Scientist: The target is the bacterial chemotaxis protein CheW: MATQYVVFSLNDQCYGVEIFKIKEVFSYRKITPLPHVKGFVKGIINLRGVILPVFDLREKFGLPSADYTPFHVIIVVEIAGRVMGVIADEISDVVEIQADDFQNTGNLPPGISREYLAGVGRKDDMMTILLDVDRLLSQEELEMVDAT

Our starting design is a 94-residue minibinder: MKEKIKEIVEEYEELRKKIKEETGYDVEEIKEEIEKLKEEKDKNKAMLEIFKLRYAFDRAIENAKDEEILENLKKINEKIYEKGLEIVEEARKQ

The predicted pose of the binder on its target:
Amino acid sequence: MATQYVVFSLNDQCYGVEIFKIKEVFSYRKITPLPHVKGFVKGIINLRGVILPVFDLREKFGLPSADYTPFHVIIVVEIAGRVMGVIADEISDVVEIQADDFQNTGNLPPGISREYLAGVGRKDDMMTILLDVDRLLSQEELEMVDAT
Amino acid sequence: MKEKIKEIVEEYEELRKKIKEETGYDVEEIKEEIEKLKEEKDKNKAMLEIFKLRYAFDRAIENAKDEEILENLKKINEKIYEKGLEIVEEARKQ
């Protein structure tokens, strides 16, 4: 059984999110900061009248920081029934990951918890870290989103 | 009258060129591109291509300094959204 993932990159590492979780993609734009919010929550944006929080996955995963430009992308995803944006370097393609291509691996970047994973996929010699977005935020983090 | 029409055509061609430089897409080909995507059998790939089109125009909108260019980019981006809704809805049914 195969599942289709949208592949995006962070710091030269490929990540995948199940395509049905993605609502929209748009260019990075200046984010309105919120007071008293942890660093990986960058703030909010207004998307055609809808206010949504924006998260920095580099911060969440402990990756090196970046200076964001409009060449970066904000991916709008549904996480645990909430719509929010995540910042990525670029989006590349839709890939189909076969069940037998899933691998158990200890090759994860240091800041990525195994609890975020749907798996690790490999296609055409490219390793893709498949994220389970419903597990990406802790209960405390979800409560922080709900309070904003 | 011929001089006025020539000026209008030249202004349109310059706008078309500028939009292509900023987005990578020829405005006259956008409708054709979407029609090809409606026929794409892999509806999830078609959905991603609609997202990529919207991203390219959104990025150009964020960078536009000319008000006429900006207005045209916004109109095109809205039409991509409207025409792409069917593709996105169809992909989500699968």
């Amino acid at each position: 059984m195969a599942t289709q993932y949208v592949v995006f990159s962070l710091n030269d590492q490929c990540y995948g999110v199940e395509i049905f979780k993605i609502k929209e993609v748009f260019s990075y734009r200046k984010i309105t900061p919120l007071p008293h919010v942890k660093g990986f929550v960058k703030g909010i944006i207004n998307l055609r009248g809808v206010i949504l929080p924006v998260f920095d996955l580099r911060e969440k995963f402990g990756l090196p920081s970046a200076d964001y430009t409009p060449f970066h992308v904000i991916i709008v995803v549904e996480i645990a029934g909430r719509v929010m944006g995540v910042i990525a370097d670029e989006i590349s393609d839709v890939v189909e990951i076969q069940a037998d291509d899933f691998q158990n691996t200890g090759n994860l970047p240091p800041g990525i918890s195994r609890e975020y994973l749907a798996g690790v996929g490999r296609k055409d010699d490219m390793m893709t870290i498949l994220l389970d977005v419903d597990r990406l935020l802790s209960q405390e983090e979800l409560e922080m989103v709900d309070a904003t | 009258m011929k001089e006025k029409i020539k000026e209008i055509v030249e202004e349109y061609e310059e706008l078309r060129k500028k939009i292509k430089e900023e987005t990578g897409y020829d405005v006259e080909e956008i409708k054709e591109e979407i029609e090809k995507l409606k026929e794409e059998k892999d509806k999830n790939k078609a959905m991603l291509e609609i997202f990529k089109l919207r991203y390219a125009f959104d990025r150009a909108i964020e960078n536009a300094k000319d008000e006429e260019i900006l207005e045209n980019l916004k109109k095109i981006n809205e039409k991509i959204y409207e025409k792409g809704l069917e593709i996105v809805e169809e992909a989500r049914k699968q």

How does it sit?

Colleague: Mainly, its third helix lies across CheW's strands. The binder's Leu48 rests against target Asp93 and Val94, Phe51 covers Ile22 through Val25, and Tyr55, Asp58 and Arg59 reach the area around Ser27, Arg29 and Phe71. All structures and outcomes here are computed, with no experimental test behind them.

Scientist: What does D42Y+D58E do?

Colleague: Predicted affinity decreases. Originally, the binder's loop residue Asp42 hydrogen-bonds to CheW's Gln4, while Asp58 hydrogen-bonds to Ser27 and pairs with Arg29. Glutamate may be too long for that arrangement, but the variant cannot be placed reliably.

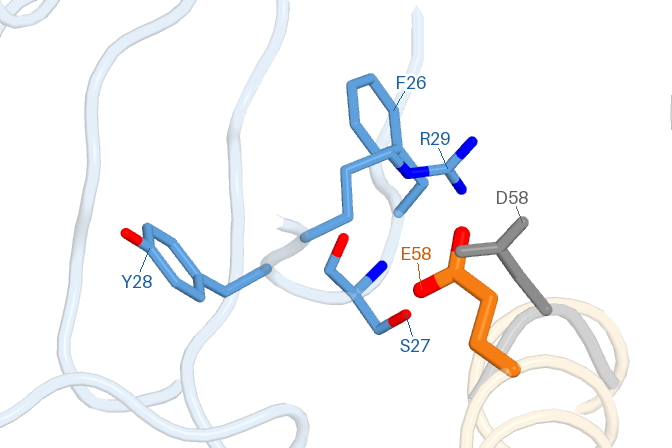
D58E overlaid on the parent pose near target Phe26, Ser27 and Arg29, with the old side chain gray, the new one orange and target residues blue. Dashes in these pictures mark polar contacts in a single prediction; a bond that most other predictions lack is treated as absent in the text.

Scientist: And F51N+R59H?

Colleague: The pair is predicted to be deleterious, and its binding geometry is uncertain. Small, polar asparagine probably cannot replace Phe51's broad hydrophobic face, and histidine may fall short of CheW's Ser27, Pro70 and Phe71, which Arg59 touches.

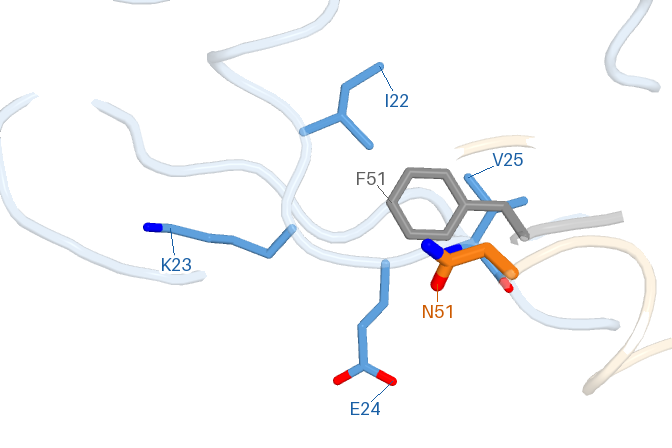
F51N beside target Ile22 through Val25.

Scientist: What about M47F+F51Y?

Colleague: Predicted affinity drops, with no dependable pose. Met47 lies against CheW's Ile19, where a rigid ring might fit poorly, and tyrosine adds a hydroxyl that Phe51's site may not accommodate.

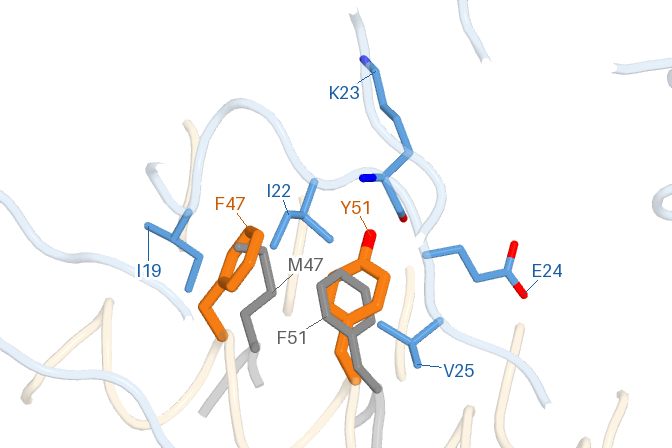
M47F+F51Y overlaid on the parent pose near target Ile19 and Ile22 through Val25.

Scientist: How does D42G+R54H fare?

Colleague: It is predicted to be deleterious. Glycine gives up the side chain that bonds to CheW's Gln4, and histidine is unlikely to reproduce Arg54's salt bridge with Glu24. The new contacts are too uncertain to tell which matters.

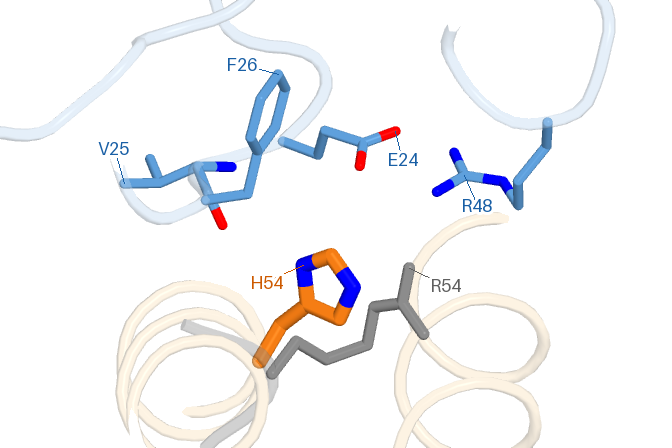
R54H near target Glu24, Val25 and Arg48.

Scientist: What happens with N44H+L48F?

Colleague: Predicted affinity increases, and this becomes the parent sequence. Phe48 keeps leucine's contacts with CheW's Asp93 and Val94 and adds Val6 and Ile91, suggesting that the larger ring fills a hydrophobic patch better. His44 trades asparagine's Gln4 hydrogen bond for contact with Phe20, while staying against Ile19. The binder's Lys52 also gains a salt bridge to Asp93, so the credit cannot be assigned to one change.

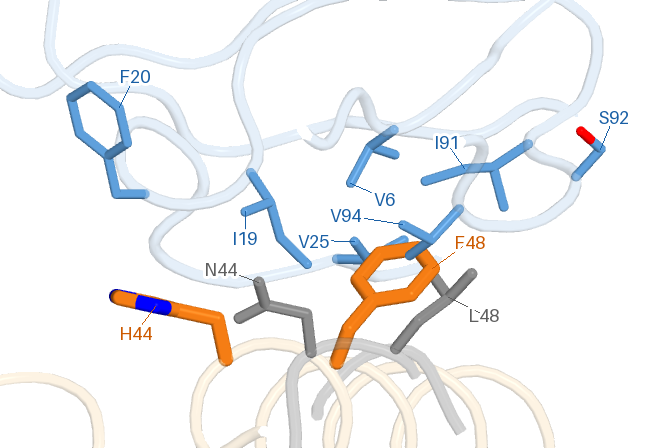
N44H+L48F among target Val6, Ile19, Phe20, Ile91 and Val94.

Scientist: From that parent, what does D58L+E62R give?

Colleague: A decrease in predicted affinity, and no trustworthy placement. Both original acids form salt bridges with CheW's Arg29. Leucine can neither do that nor hydrogen-bond to Ser27, and Arg62 would bring a like charge nearby.

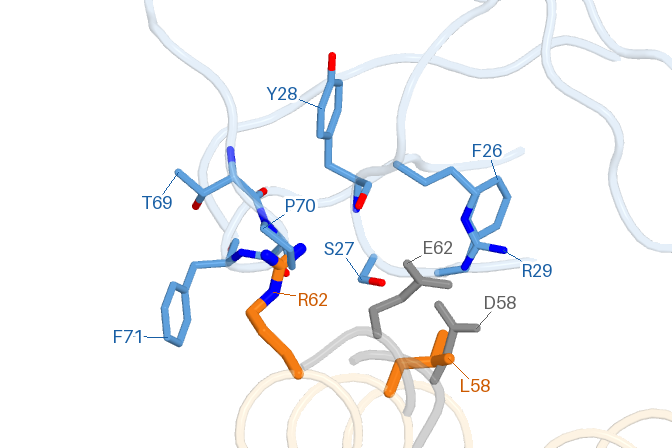
D58L+E62R overlaid on the parent pose near target Ser27, Arg29 and Pro70.

Scientist: And R54Q+N63Q?

Colleague: These edits are predicted to be beneficial and join the parent sequence. Arg54 pairs with CheW's Glu24 but sits near its positive Arg48. Neutral Gln54 avoids that repulsion, still touches Glu24 and hydrogen-bonds to the Val25 backbone. Since the earlier histidine design fares worse, that bond may matter beyond simply removing charge. Gln63 only grazes Pro70, which Asn63 rests against, though neither edit is isolated.

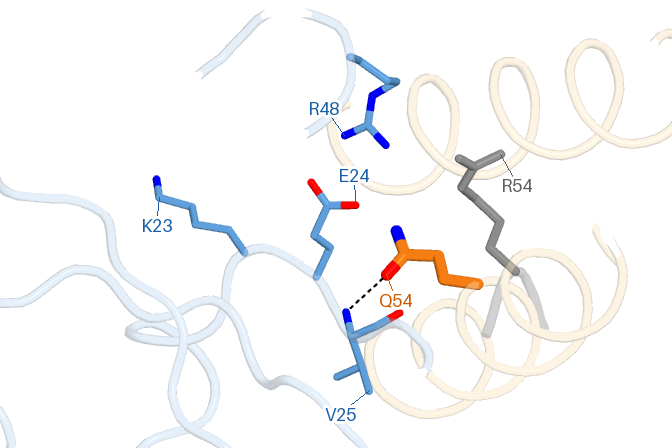
R54Q near target Glu24, Val25 and Arg48.

Scientist: What comes of K52H+R59I?

Colleague: Predicted affinity falls. His52 makes firmer contact with CheW's Ile91 than lysine does, but Ile59 keeps only Phe71, losing Ser27 and Pro70. Arginine's length seems useful for spanning that surface.

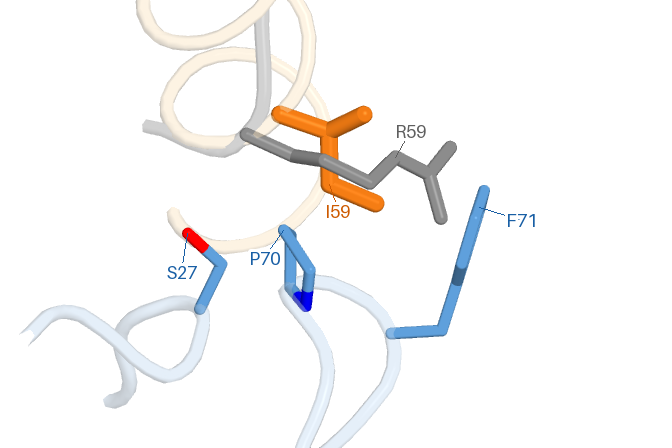
R59I beside target Ser27, Pro70 and Phe71.

Scientist: How about H44R+N77Y?

Colleague: That design is predicted to be deleterious. Arg44 keeps histidine's contacts and adds a hydrogen bond to CheW's Gln4, while Tyr77, on the binder's fourth helix, makes a new one to Glu24. The binder's Tyr81 loses touch with target Arg48, but the contacts do not clearly explain the decline.

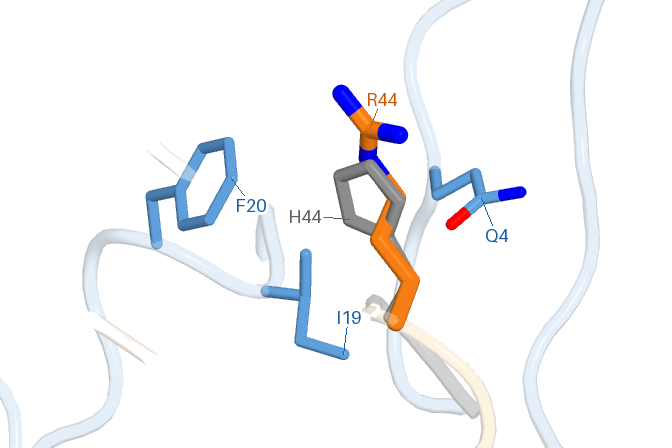
H44R beside target Gln4, Ile19 and Phe20.

Scientist: What does E49L+E62G do?

Colleague: Predicted affinity increases greatly, and both edits enter the parent sequence. Position 49 has no lasting target contact before or after, and Gly62 gives up the salt bridge to CheW's Arg29, so local contacts do not explain it. Elsewhere, the binder's Lys52 settles against Ile91, Glu78 meets Arg48, and Tyr81 hydrogen-bonds to the Val25 backbone. The helices may be seating better.

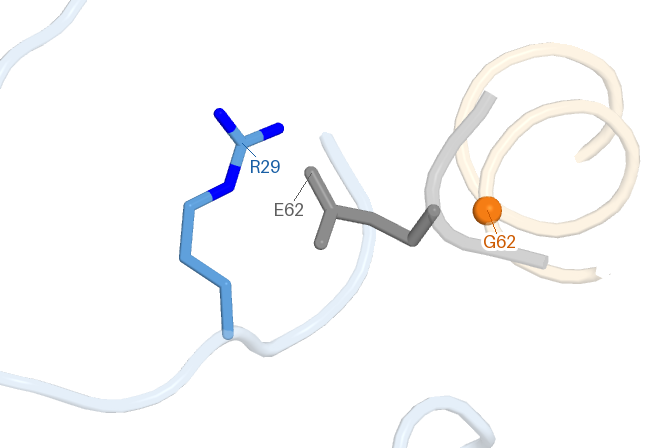
E62G near target Arg29.

Scientist: And Y55R+R59K?

Colleague: Predicted affinity decreases sharply. Tyr55 lies against CheW's Ser27, Phe71 and Val73 and hydrogen-bonds to the Phe71 backbone. Arg55 keeps Val73, bonds to Ser27 and pairs with Glu90, but loses Phe71. Lys59 abandons arginine's contacts and just brushes Glu90. The new polar interactions apparently cannot replace the packing around Phe71.

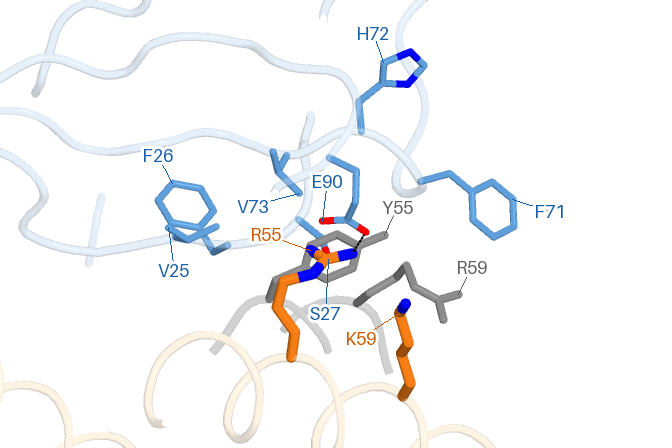
Y55R+R59K near target Ser27, Phe71, Val73 and Glu90.

Scientist: What about D58L+E78K?

Colleague: It is predicted to be strongly deleterious, and the binder shifts. Leu58 scarcely reaches CheW's Ser27, losing aspartate's backbone hydrogen bond, Phe26 contact and Arg29 salt bridge. Lys78 leaves target Arg48, plausibly through charge repulsion. Every design replacing Asp58 fares worse, although each carries another edit.

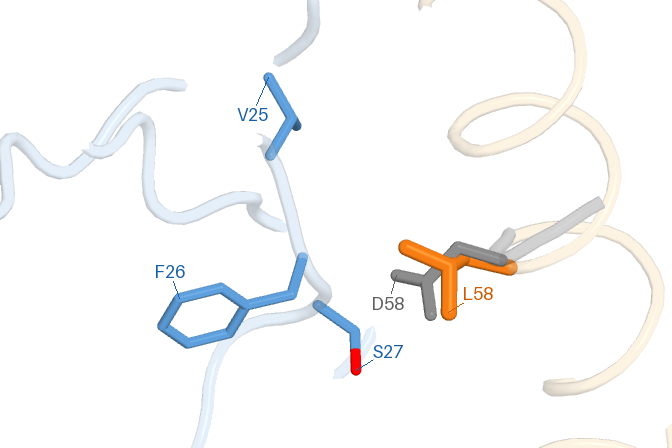
D58L near target Val25, Phe26 and Ser27, with the old binder overlaid on the new pose.

Scientist: How does F48I+R92Y turn out?

Colleague: There is a large loss of predicted affinity. Ile48 retains CheW's Val6 and Val94 but no longer covers Ile91 through Asp93, consistent with that patch preferring a broad ring. On the binder's fourth helix, Arg92 touches target Phe20 and hydrogen-bonds to its backbone, whereas Tyr92 finds no stable partner.

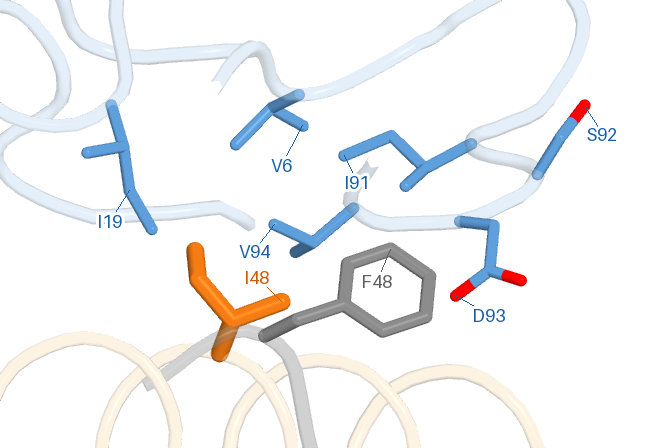
F48I among target Val6, Ile91, Ser92, Asp93 and Val94.

Scientist: And F51W+R92I?

Colleague: Predicted affinity falls steeply. Trp51 keeps phenylalanine's contacts and adds CheW's Lys23, but the binder's Met47 loses Ile19 and Phe20, and His44 loses Gln4. The bulkier ring may displace those neighbors. Ile92 also forfeits arginine's hold on Phe20, which could contribute as much.

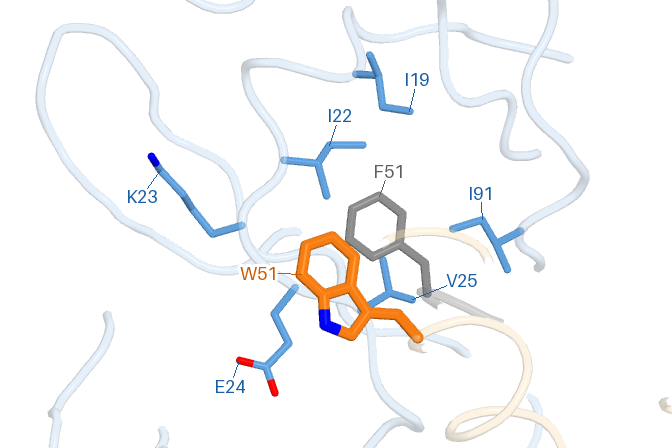
F51W near target Ile19, Ile22 through Val25, and Ile91.

Scientist: What does F48M+F51I give?

Colleague: The pair is predicted to be highly deleterious, leaving no credible pose. Flexible methionine and shorter, branched isoleucine probably cannot cover what the rings do, around CheW's Val6 and Ile91 and around Ile22 and Val25.

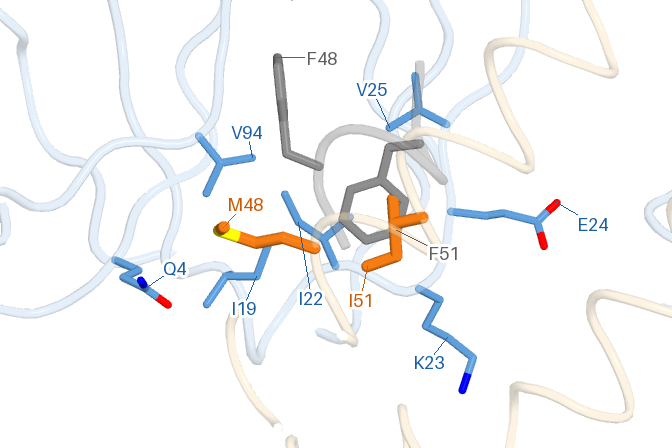
F48M+F51I near target Ile19, Ile22, Val25 and Val94.

Scientist: Which design is best overall?

Colleague: The one carrying N44H+L48F+E49L+R54Q+E62G+N63Q. Its predicted affinity is far above the start's, and its interface is confidently modelled.

Its sequence is: MKEKIKEIVEEYEELRKKIKEETGYDVEEIKEEIEKLKEEKDKHKAMFLIFKLQYAFDRAIGQAKDEEILENLKKINEKIYEKGLEIVEEARKQ

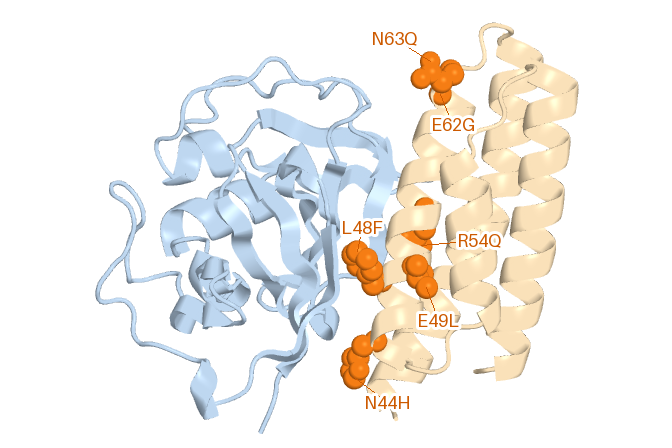
The final complex, with CheW pale blue, the binder pale orange and side chains that differ from the start as orange spheres.

Scientist: So what does CheW want from a binder?

Colleague: The predictions favor a helix with phenylalanine at 48, over CheW's Val6, Ile91 and Val94, and at 51, over Ile22, Glu24 and Val25. His44 and Met47 cover target Ile19 and Phe20. Further along, they favor polar groups that meet exposed target backbone: neutral Gln54 at Val25, aromatic Tyr55 at Phe71, and short, acidic Asp58 at Ser27, where it also pairs with Arg29. Long Arg59 spans target Ser27, Pro70 and Phe71. From the fourth helix, Glu78 and Tyr81 meet CheW's Arg48, and Arg92 reaches Phe20.

Because the edits come in pairs, these individual preferences are inferences. The predictions disfavor resizing the ring at 51, shrinking the one at 48, replacing Asp58, Arg59 or Arg92, and placing positive charge near CheW's Arg29 or Arg48. Glu62's salt bridge appears dispensable, and the predictions argue against adding salt bridges or hydrogen bonds at the expense of packing.